Researcher: The target is the Stage 0 sporulation protein A homolog from Fusibacter.

Target sequence: MCINKKILIVDDESQIVGALKREIDWLKLPIEVTTTINPMYAMDLIEQNDFSMVICDQRMPSISGVEIIRFCKKRKPYIIRVLMSAHDDTDLLVHNFNQQNIDYFISKPWFRKDVHQIINRMLDNTL

Starting minibinder sequence: GKKMLIIFLRIKSKEAEEFVAKLIKKLKNKKKVKAEIEKTENEDGDVNVVITLYDDDDEEEEQ

Predicted complex (target, then binder):
């Protein structure tokens, strides 16, 4: 098993996945970041790899972020599940809290420090 | 374990209070859900709101 933690970022907007990857890479922590703009490919990646965290945008063509997150929870429940959305939908938040679908939610746009906190929490949970 | 969700928001100052109030209102229909809220003003005029939601089954009953 690699000692690096692996993170998958799923968003159909290339600028978003690029920005998040750069922010995480900037921390210079033992983390490998994989990005995809194709949500169907994201499900293959989750099956084939040992990710510690998945960050997924809610609104994408064909498959919603919640659908990918539910797939992730069913197949590999140990993965930390993060949902991102530009749309502030309190019903979405309440539903996903009640169903225990997600561990974190991040709005779009976001503060860099909030991404850093989620990453640090991932690293700290091994203690 | 307990349910937990941490919500990280970057939101306009004028929208922050309404969003938080709406979320809390929807959660108060469930007696055992608690919310911890942190607000921080930033230099760019946006507000950082961090909300921790958790289900506290160990809450003391008052008589």
């Amino acid at each position: 098993m690699c000692i690096n933690k692996k993170i998958l970022i799923v968003d159909d907007e290339s600028q978003i996945v690029g920005a998040l990857k750069r922010e995480i890479d900037w921390l210079k922590l033992p983390i490998e970041v994989t990005t995809t703009i194709n949500p169907m490919y994201a499900m293959d990646l989750i099956e084939q790899n040992d990710f510690s965290m998945v960050i997924c945008d809610q609104r994408m063509p064909s498959i919603s972020g919640v659908e990918i997150i539910r797939f992730c929870k069913k197949r590999k429940p140990y993965i930390i599940r993060v949902l991102m959305s530009a749309h502030d939908d309190t019903d979405l938040l309440v539903h996903n809290f009640n169903q225990q679908n997600i561990d974190y939610f991040i709005s779009k746009p976001w503060f860099r420090k909030d991404v850093h906190q989620i990453i640090n929490r991932m690293l700290d949970n091994t203690l | 374990g307990k349910k937990m969700l941490i919500i990280f928001l970057r939101i306009k100052s004028k929208e922050a209070e309404e969003f938080v109030a709406k979320l809390i209102k929807k959660l108060k229909n469930k007696k055992k859900v608690k919310a911890e809220i942190e607000k921080t003003e930033n230099e760019d005029g946006d507000v950082n709101v961090v909300i921790t939601l958790y289900d506290d089954d160990d809450e003391e009953e008052e008589q």

Modeller: All structures and outcomes here are computed predictions, not measurements, and real binding may differ.

Researcher: How does binding fare with the binder mutations K3W/F8R?

Modeller: It is predicted to be greatly impaired, so the starting design stays. Binder K3 touches target F97, N98 and Q100, while F8, on the binder's first strand, lies against target Y104, D114, Q117 and I118. The mutant cannot be placed reliably on the target. A charge in that partly hydrophobic site may be costly, but either mutation could be responsible.

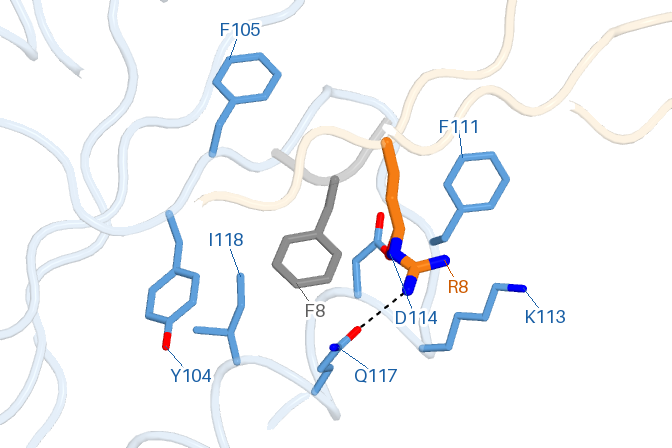
F8R near target Y104, D114, Q117 and I118, with the old side chain gray, the new one orange and target residues blue. Throughout, dashed lines are the polar contacts of just the one model drawn; the text follows the consensus of the predictions, so the two can differ.

Researcher: Is R10V/V33I likely to make the binder stickier?

Modeller: No, it is predicted to be far less sticky, and both are dropped. Valine at binder position 10 keeps the backbone hydrogen bond to target S107, but loses arginine's contact with target P109 and its bond to the W110 backbone. Binder position 33 meets target F97 either way, so the shorter reach at 10 is the likelier cause.

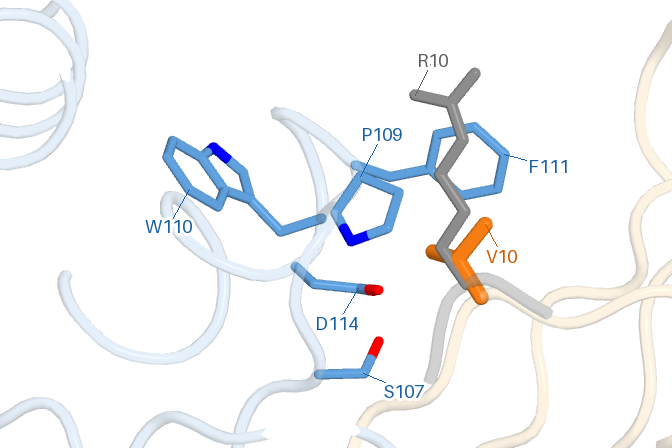
R10V beside target S107, P109, W110 and F111.

Researcher: Would F19H/K30V hurt how the binder sticks?

Modeller: No, it is predicted to help, and this becomes the best design so far. On the binder's helix, H19 trades phenylalanine's contacts with target T90 and L93 for contact with H87 and a hydrogen bond to its backbone. Binder V30 reaches the hydrophobic target residues V94 and F97 as well as N98, which lysine already touched. Either change could supply the gain.

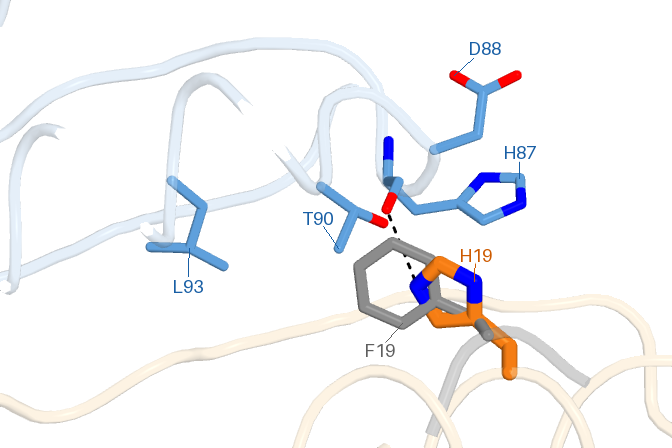
F19H beside target H87, D88, T90 and L93.

Researcher: Relative to the best design so far, is L5E/N48Y tighter or looser?

Modeller: Far looser in the prediction, with no dependable bound structure, so it is discarded. Binder L5 sits among target F97, I102, D103 and Y104, where glutamate would probably be partly buried beside another acid. Tyrosine may also disrupt the hydrogen bonds from binder N48 to target K113 and D114.

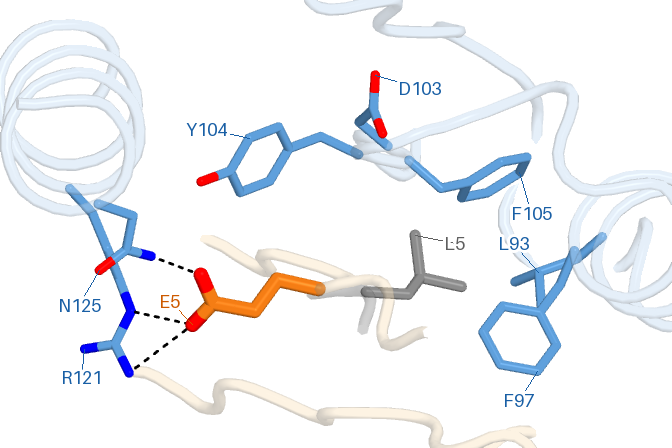
L5E near target F97, D103, Y104 and F105.

Researcher: Characterise the binding outcome of H19F/K31R.

Modeller: Predicted binding is about unchanged, so the binder keeps H19 and K31. Phenylalanine still touches target H87 and D88, without the hydrogen bond. R31, in a binder loop, adds bonds to target N98 and contact with Q100. The changes may offset each other, or histidine's bond may matter little.

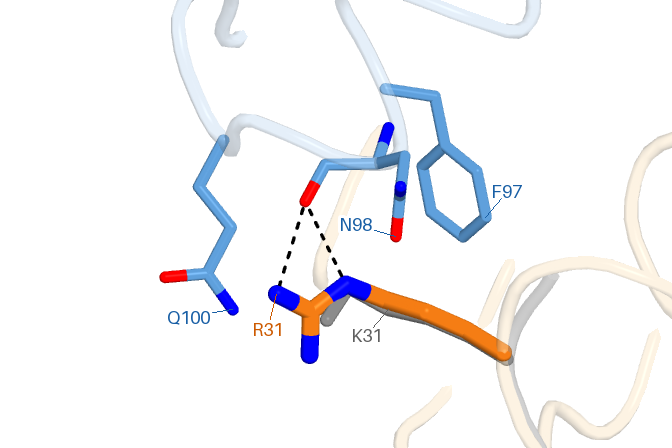
K31R beside target F97, N98 and Q100.

Researcher: Is H19E/V33M likely to make the binder stickier?

Modeller: No, it is expected to be less sticky and is not kept. Binder E19 loses histidine's hold on target H87 and D88, plausibly because the acidic D88 repels it. Binder M33 still meets target F97, although its share in the loss cannot be separated out.

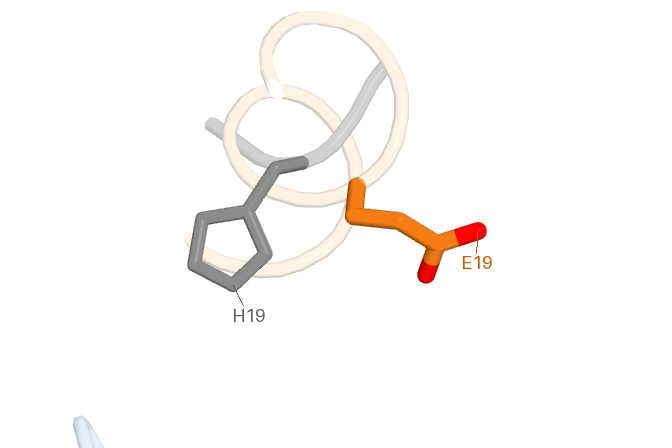
H19E, with the old binder laid onto the new pose and no target residue close enough to be drawn.

Researcher: Would L5A/K26A hurt binding?

Modeller: Yes, it is predicted to hurt, so neither carries forward. Binder A5 retains target F97 and D103 but no longer reaches I102 or Y104. On the binder's helix, A26 gives up the salt bridge to target D91 and only grazes T90. Both shortenings remove interactions that may be useful.

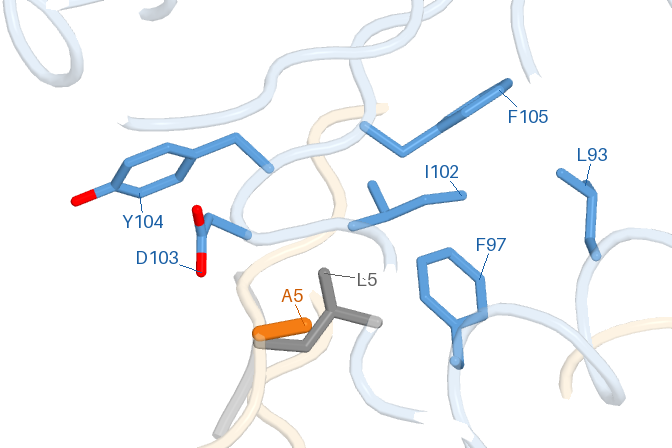
L5A near target F97, I102, D103 and Y104.

Researcher: Is K3I/N42M a tighter or a looser binder?

Modeller: Tighter, by prediction, and it becomes the best design so far. Isoleucine removes the positive charge that binder K3 now holds near target R121. On the binder's second strand, M42 touches target F111 as asparagine did, but offers the ring a more hydrophobic partner. Less repulsion and better packing are both plausible explanations.

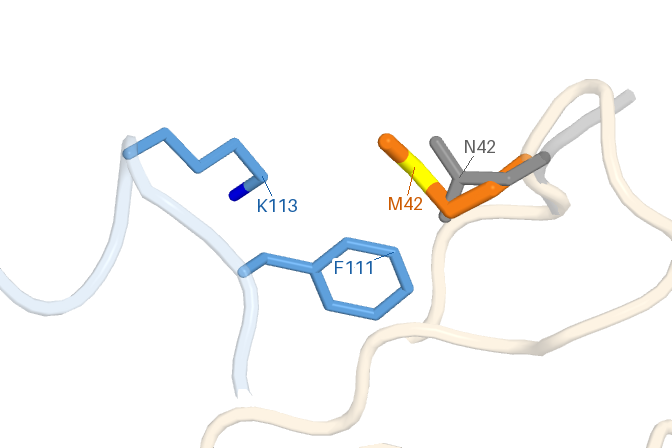
N42M beside target F111 and K113.

Researcher: What does M4Q/K31R do to binding?

Modeller: Computed binding stays about level, and neither is adopted. Binder Q4 only brushes target F97, where methionine rested. Binder R31 gains target Q100 and bonds to the backbone of F97 instead of N98. Arginine at 31 has now appeared in two pairs without a clear benefit.

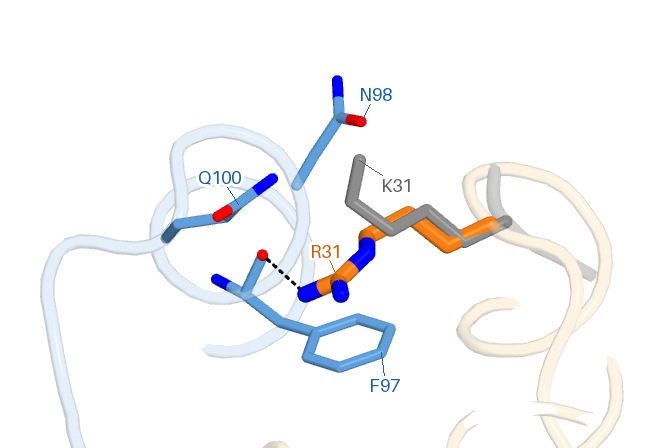
K31R near target F97, N98 and Q100.

Researcher: Should F8Y/R10K make the binder stickier?

Modeller: No, little change is predicted, so the binder keeps F8 and R10. Tyrosine preserves the ring's contacts and adds a hydrogen bond to target Q117. Lysine loses the bond to the target's W110 backbone but, unlike valine, still spans P109, W110 and F111. That suggests a long, positive side chain matters more than this particular bond.

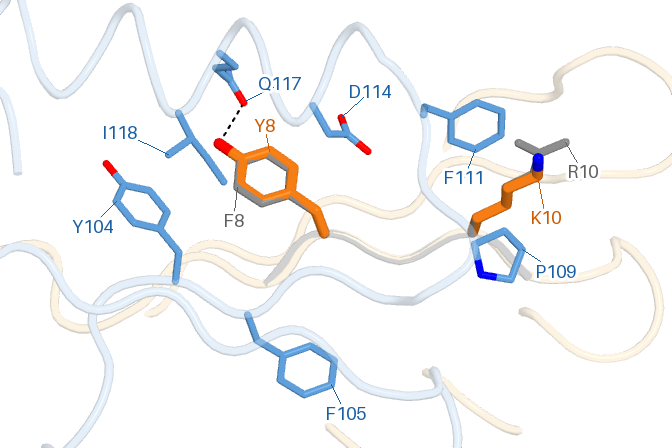
F8Y/R10K near target Y104, P109, F111 and Q117.

Researcher: Would L5M/F8Y hurt how the binder sticks?

Modeller: No real effect is expected, and the best design so far stands. Binder M5 keeps target F97 and I102 while exchanging D103 and Y104 for L93. Binder Y8 again bonds to target Q117. A flexible hydrophobic residue of about leucine's size seems acceptable at position 5.

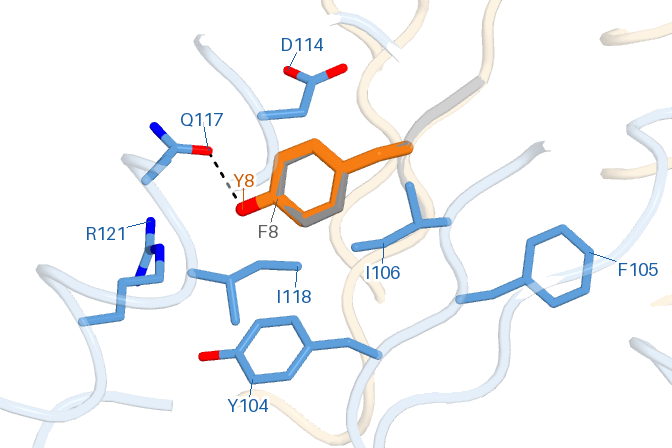
F8Y among target Y104, I106, Q117 and I118.

Researcher: Is I7V/L53E tighter or looser than the best design so far?

Modeller: It is modelled as much looser and is set aside. Binder V7 still touches target L93 and F105, but E53, on the binder's third strand, loses leucine's contact with target F97. Binder M4, H19 and K26 also lose interactions. I suspect the charge beside a hydrophobic patch, though the smaller valine could contribute.

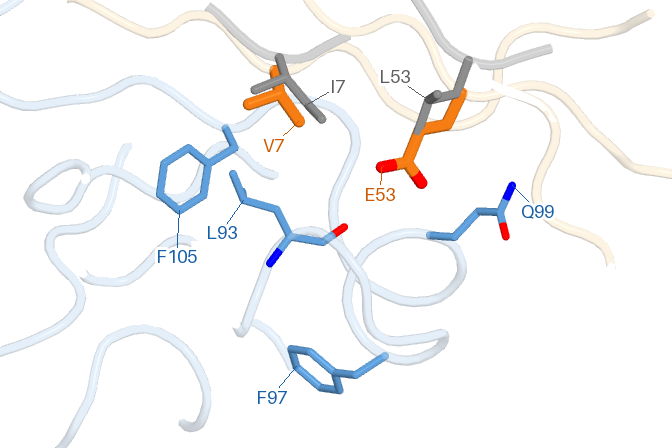
I7V/L53E near target L93, F97, Q99 and F105.

Researcher: Characterise the outcome of L5F/K26L.

Modeller: Predicted binding is impaired, so both are dropped. Binder F5 adds contacts with target L93 and F105, but binder M4 and V33 come away from target F97, perhaps through crowding. Binder L26 cannot form the salt bridge to target D91. Both designs that remove this bridge fare worse, though both also alter position 5.

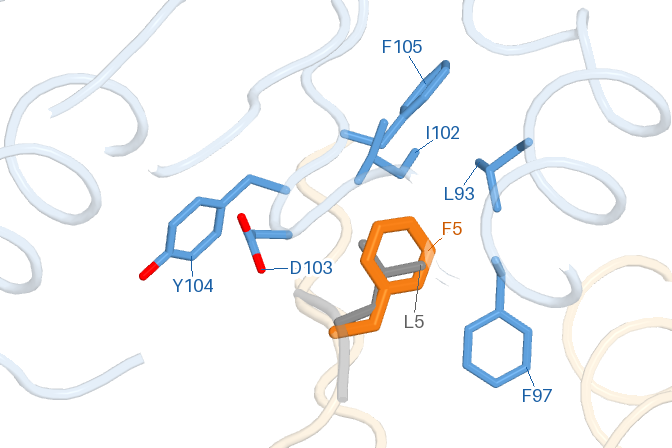
L5F among target L93, F97, I102 and F105.

Researcher: Is R10K/N48R likely to be stickier?

Modeller: No, it is predicted to bind about equally, and is not taken up. Binder K10 again covers target P109, W110 and F111. On the binder's third strand, R48 forms a salt bridge with target D114 and a hydrogen bond to Q117, but sits near the positive K113. Attraction and repulsion may roughly cancel.

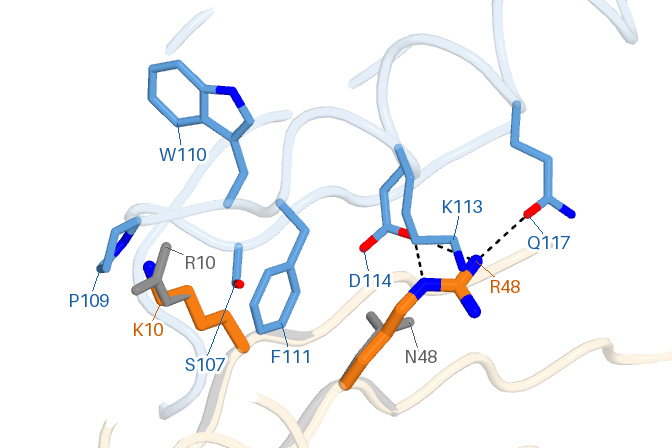
R10K/N48R near target P109, W110, F111, K113 and D114.

Researcher: Would M4F/F8T hurt binding?

Modeller: Yes, weaker binding is predicted, and neither is kept. Binder T8 retains the backbone pairing with target F105 and S107 but loses the ring's contacts with Y104, I106, Q117 and I118. Binder F4 only skims target F97. Backbone pairing probably cannot make up for the missing ring, although position 4 may share the blame.

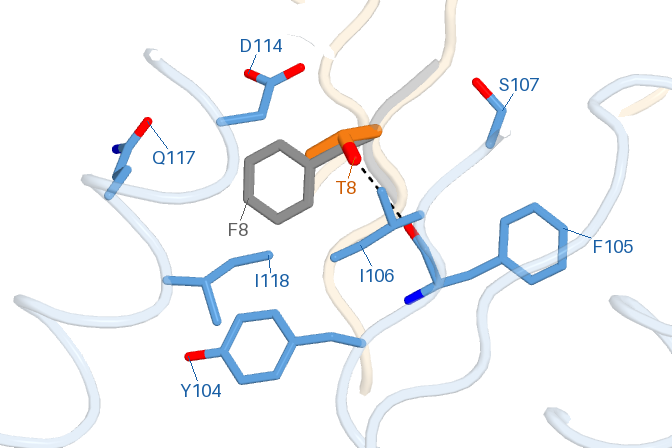
F8T near target Y104, F105, S107 and I118.

Researcher: Does G1N/F8Y give a tighter or a looser binder?

Modeller: Neither; predicted affinity roughly matches the best design so far, which stays. Binder position 1 makes no lasting target contact with either residue. That makes this the clearest view of binder Y8, whose extra hydrogen bond to target Q117 appears to add little.

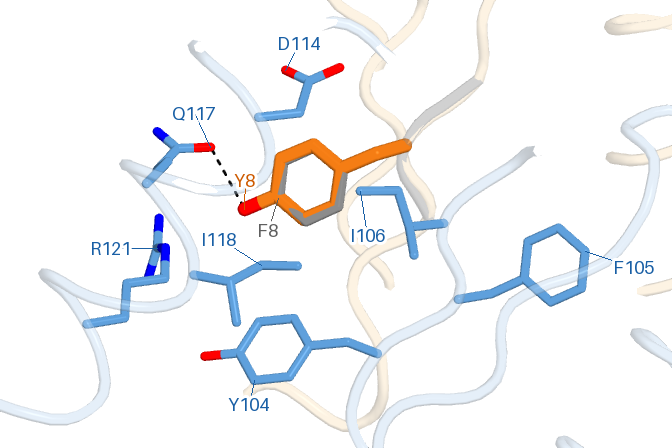
F8Y beside target Y104, D114, Q117 and I118.

Researcher: How does binding fare with E15D/D44E?

Modeller: It is predicted to be greatly impaired, so the pair is discarded. E15, on the binder's helix, only grazes target H87, and neither D15 nor either residue at binder loop position 44 has a stable target contact. Elsewhere, binder R10 loses target W110 and binder L9 loses target H87. The mutated residues' own contacts do not explain so large a drop.

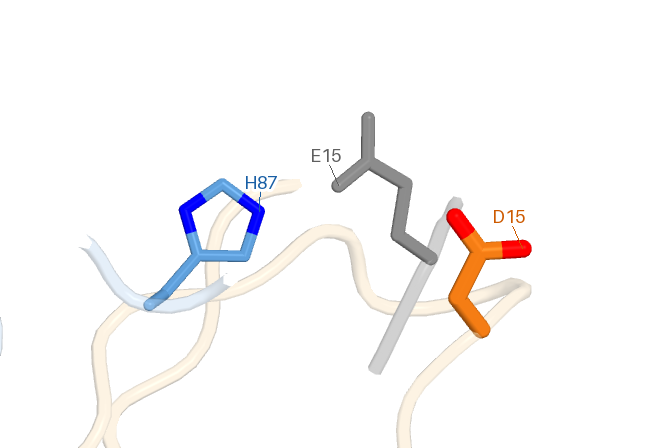
E15D near target H87.

Researcher: Is N48R/L53I likely to make the binder stickier?

Modeller: No, computed binding is about the same, so the binder keeps N48 and L53. Binder R48 again pairs with target D114 while approaching K113. Binder I53 preserves the contact with target F97 that glutamate lost, consistent with a preference for hydrophobic residues there.

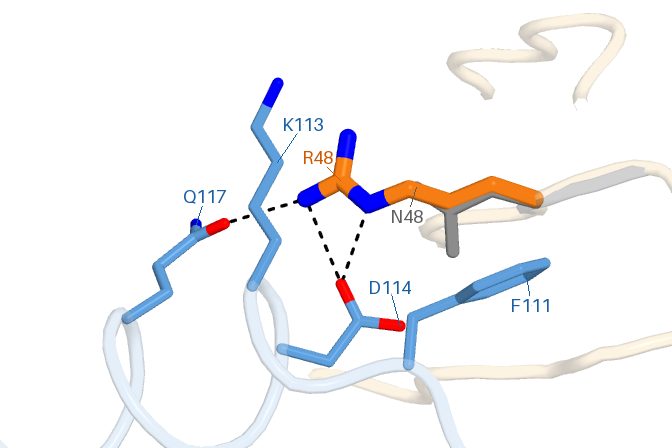
N48R beside target F111, K113, D114 and Q117.

Researcher: Which design is best overall?

Modeller: The one carrying K3I/F19H/K30V/N42M. It is predicted to bind better than the start, with a confidently modelled interface.

Final sequence: GKIMLIIFLRIKSKEAEEHVAKLIKKLKNVKKVKAEIEKTEMEDGDVNVVITLYDDDDEEEEQ

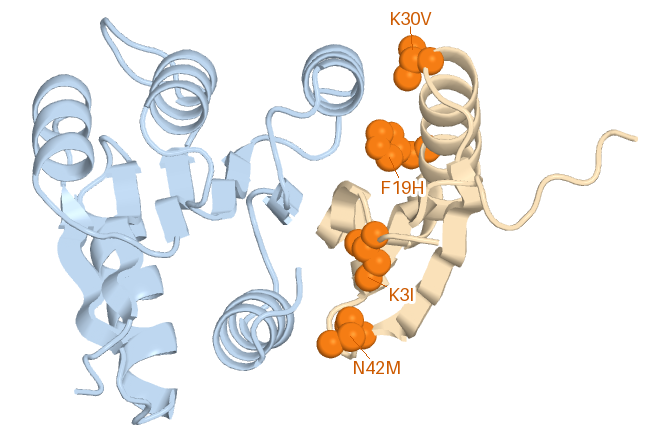
The whole final complex, with the target pale blue, the binder pale orange and side chains that differ from the start as orange spheres.

Researcher: What does this target want from a binder?

Modeller: The predictions favor a binder strand whose backbone, at I6 and F8, pairs with target D103, F105 and S107. Side-chain preferences are inferences, since the mutations come in pairs. Along that strand, they point to leucine or methionine at 5, phenylalanine or tyrosine at 8, and arginine or lysine at 10 to reach across target P109 to F111.

Around target L93, V94 and F97, they favor hydrophobic cover from binder I7, L23, L27, V30, V33 and leucine or isoleucine at 53. They also support binder K26 opposite target D91, histidine or phenylalanine at binder 19, and asparagine or arginine at binder 48 near target D114. An uncharged I3 and a hydrophobic M42 on the binder are favored together.

They argue against charges at binder positions 5, 8 and 53, an acid facing target D88, short side chains at binder 8 or 10, and alanine or phenylalanine at 5 combined with loss of K26. Extra hydrogen bonds need not improve predicted binding, and even conservative swaps outside the main contacts, such as E15D/D44E, can weaken it sharply.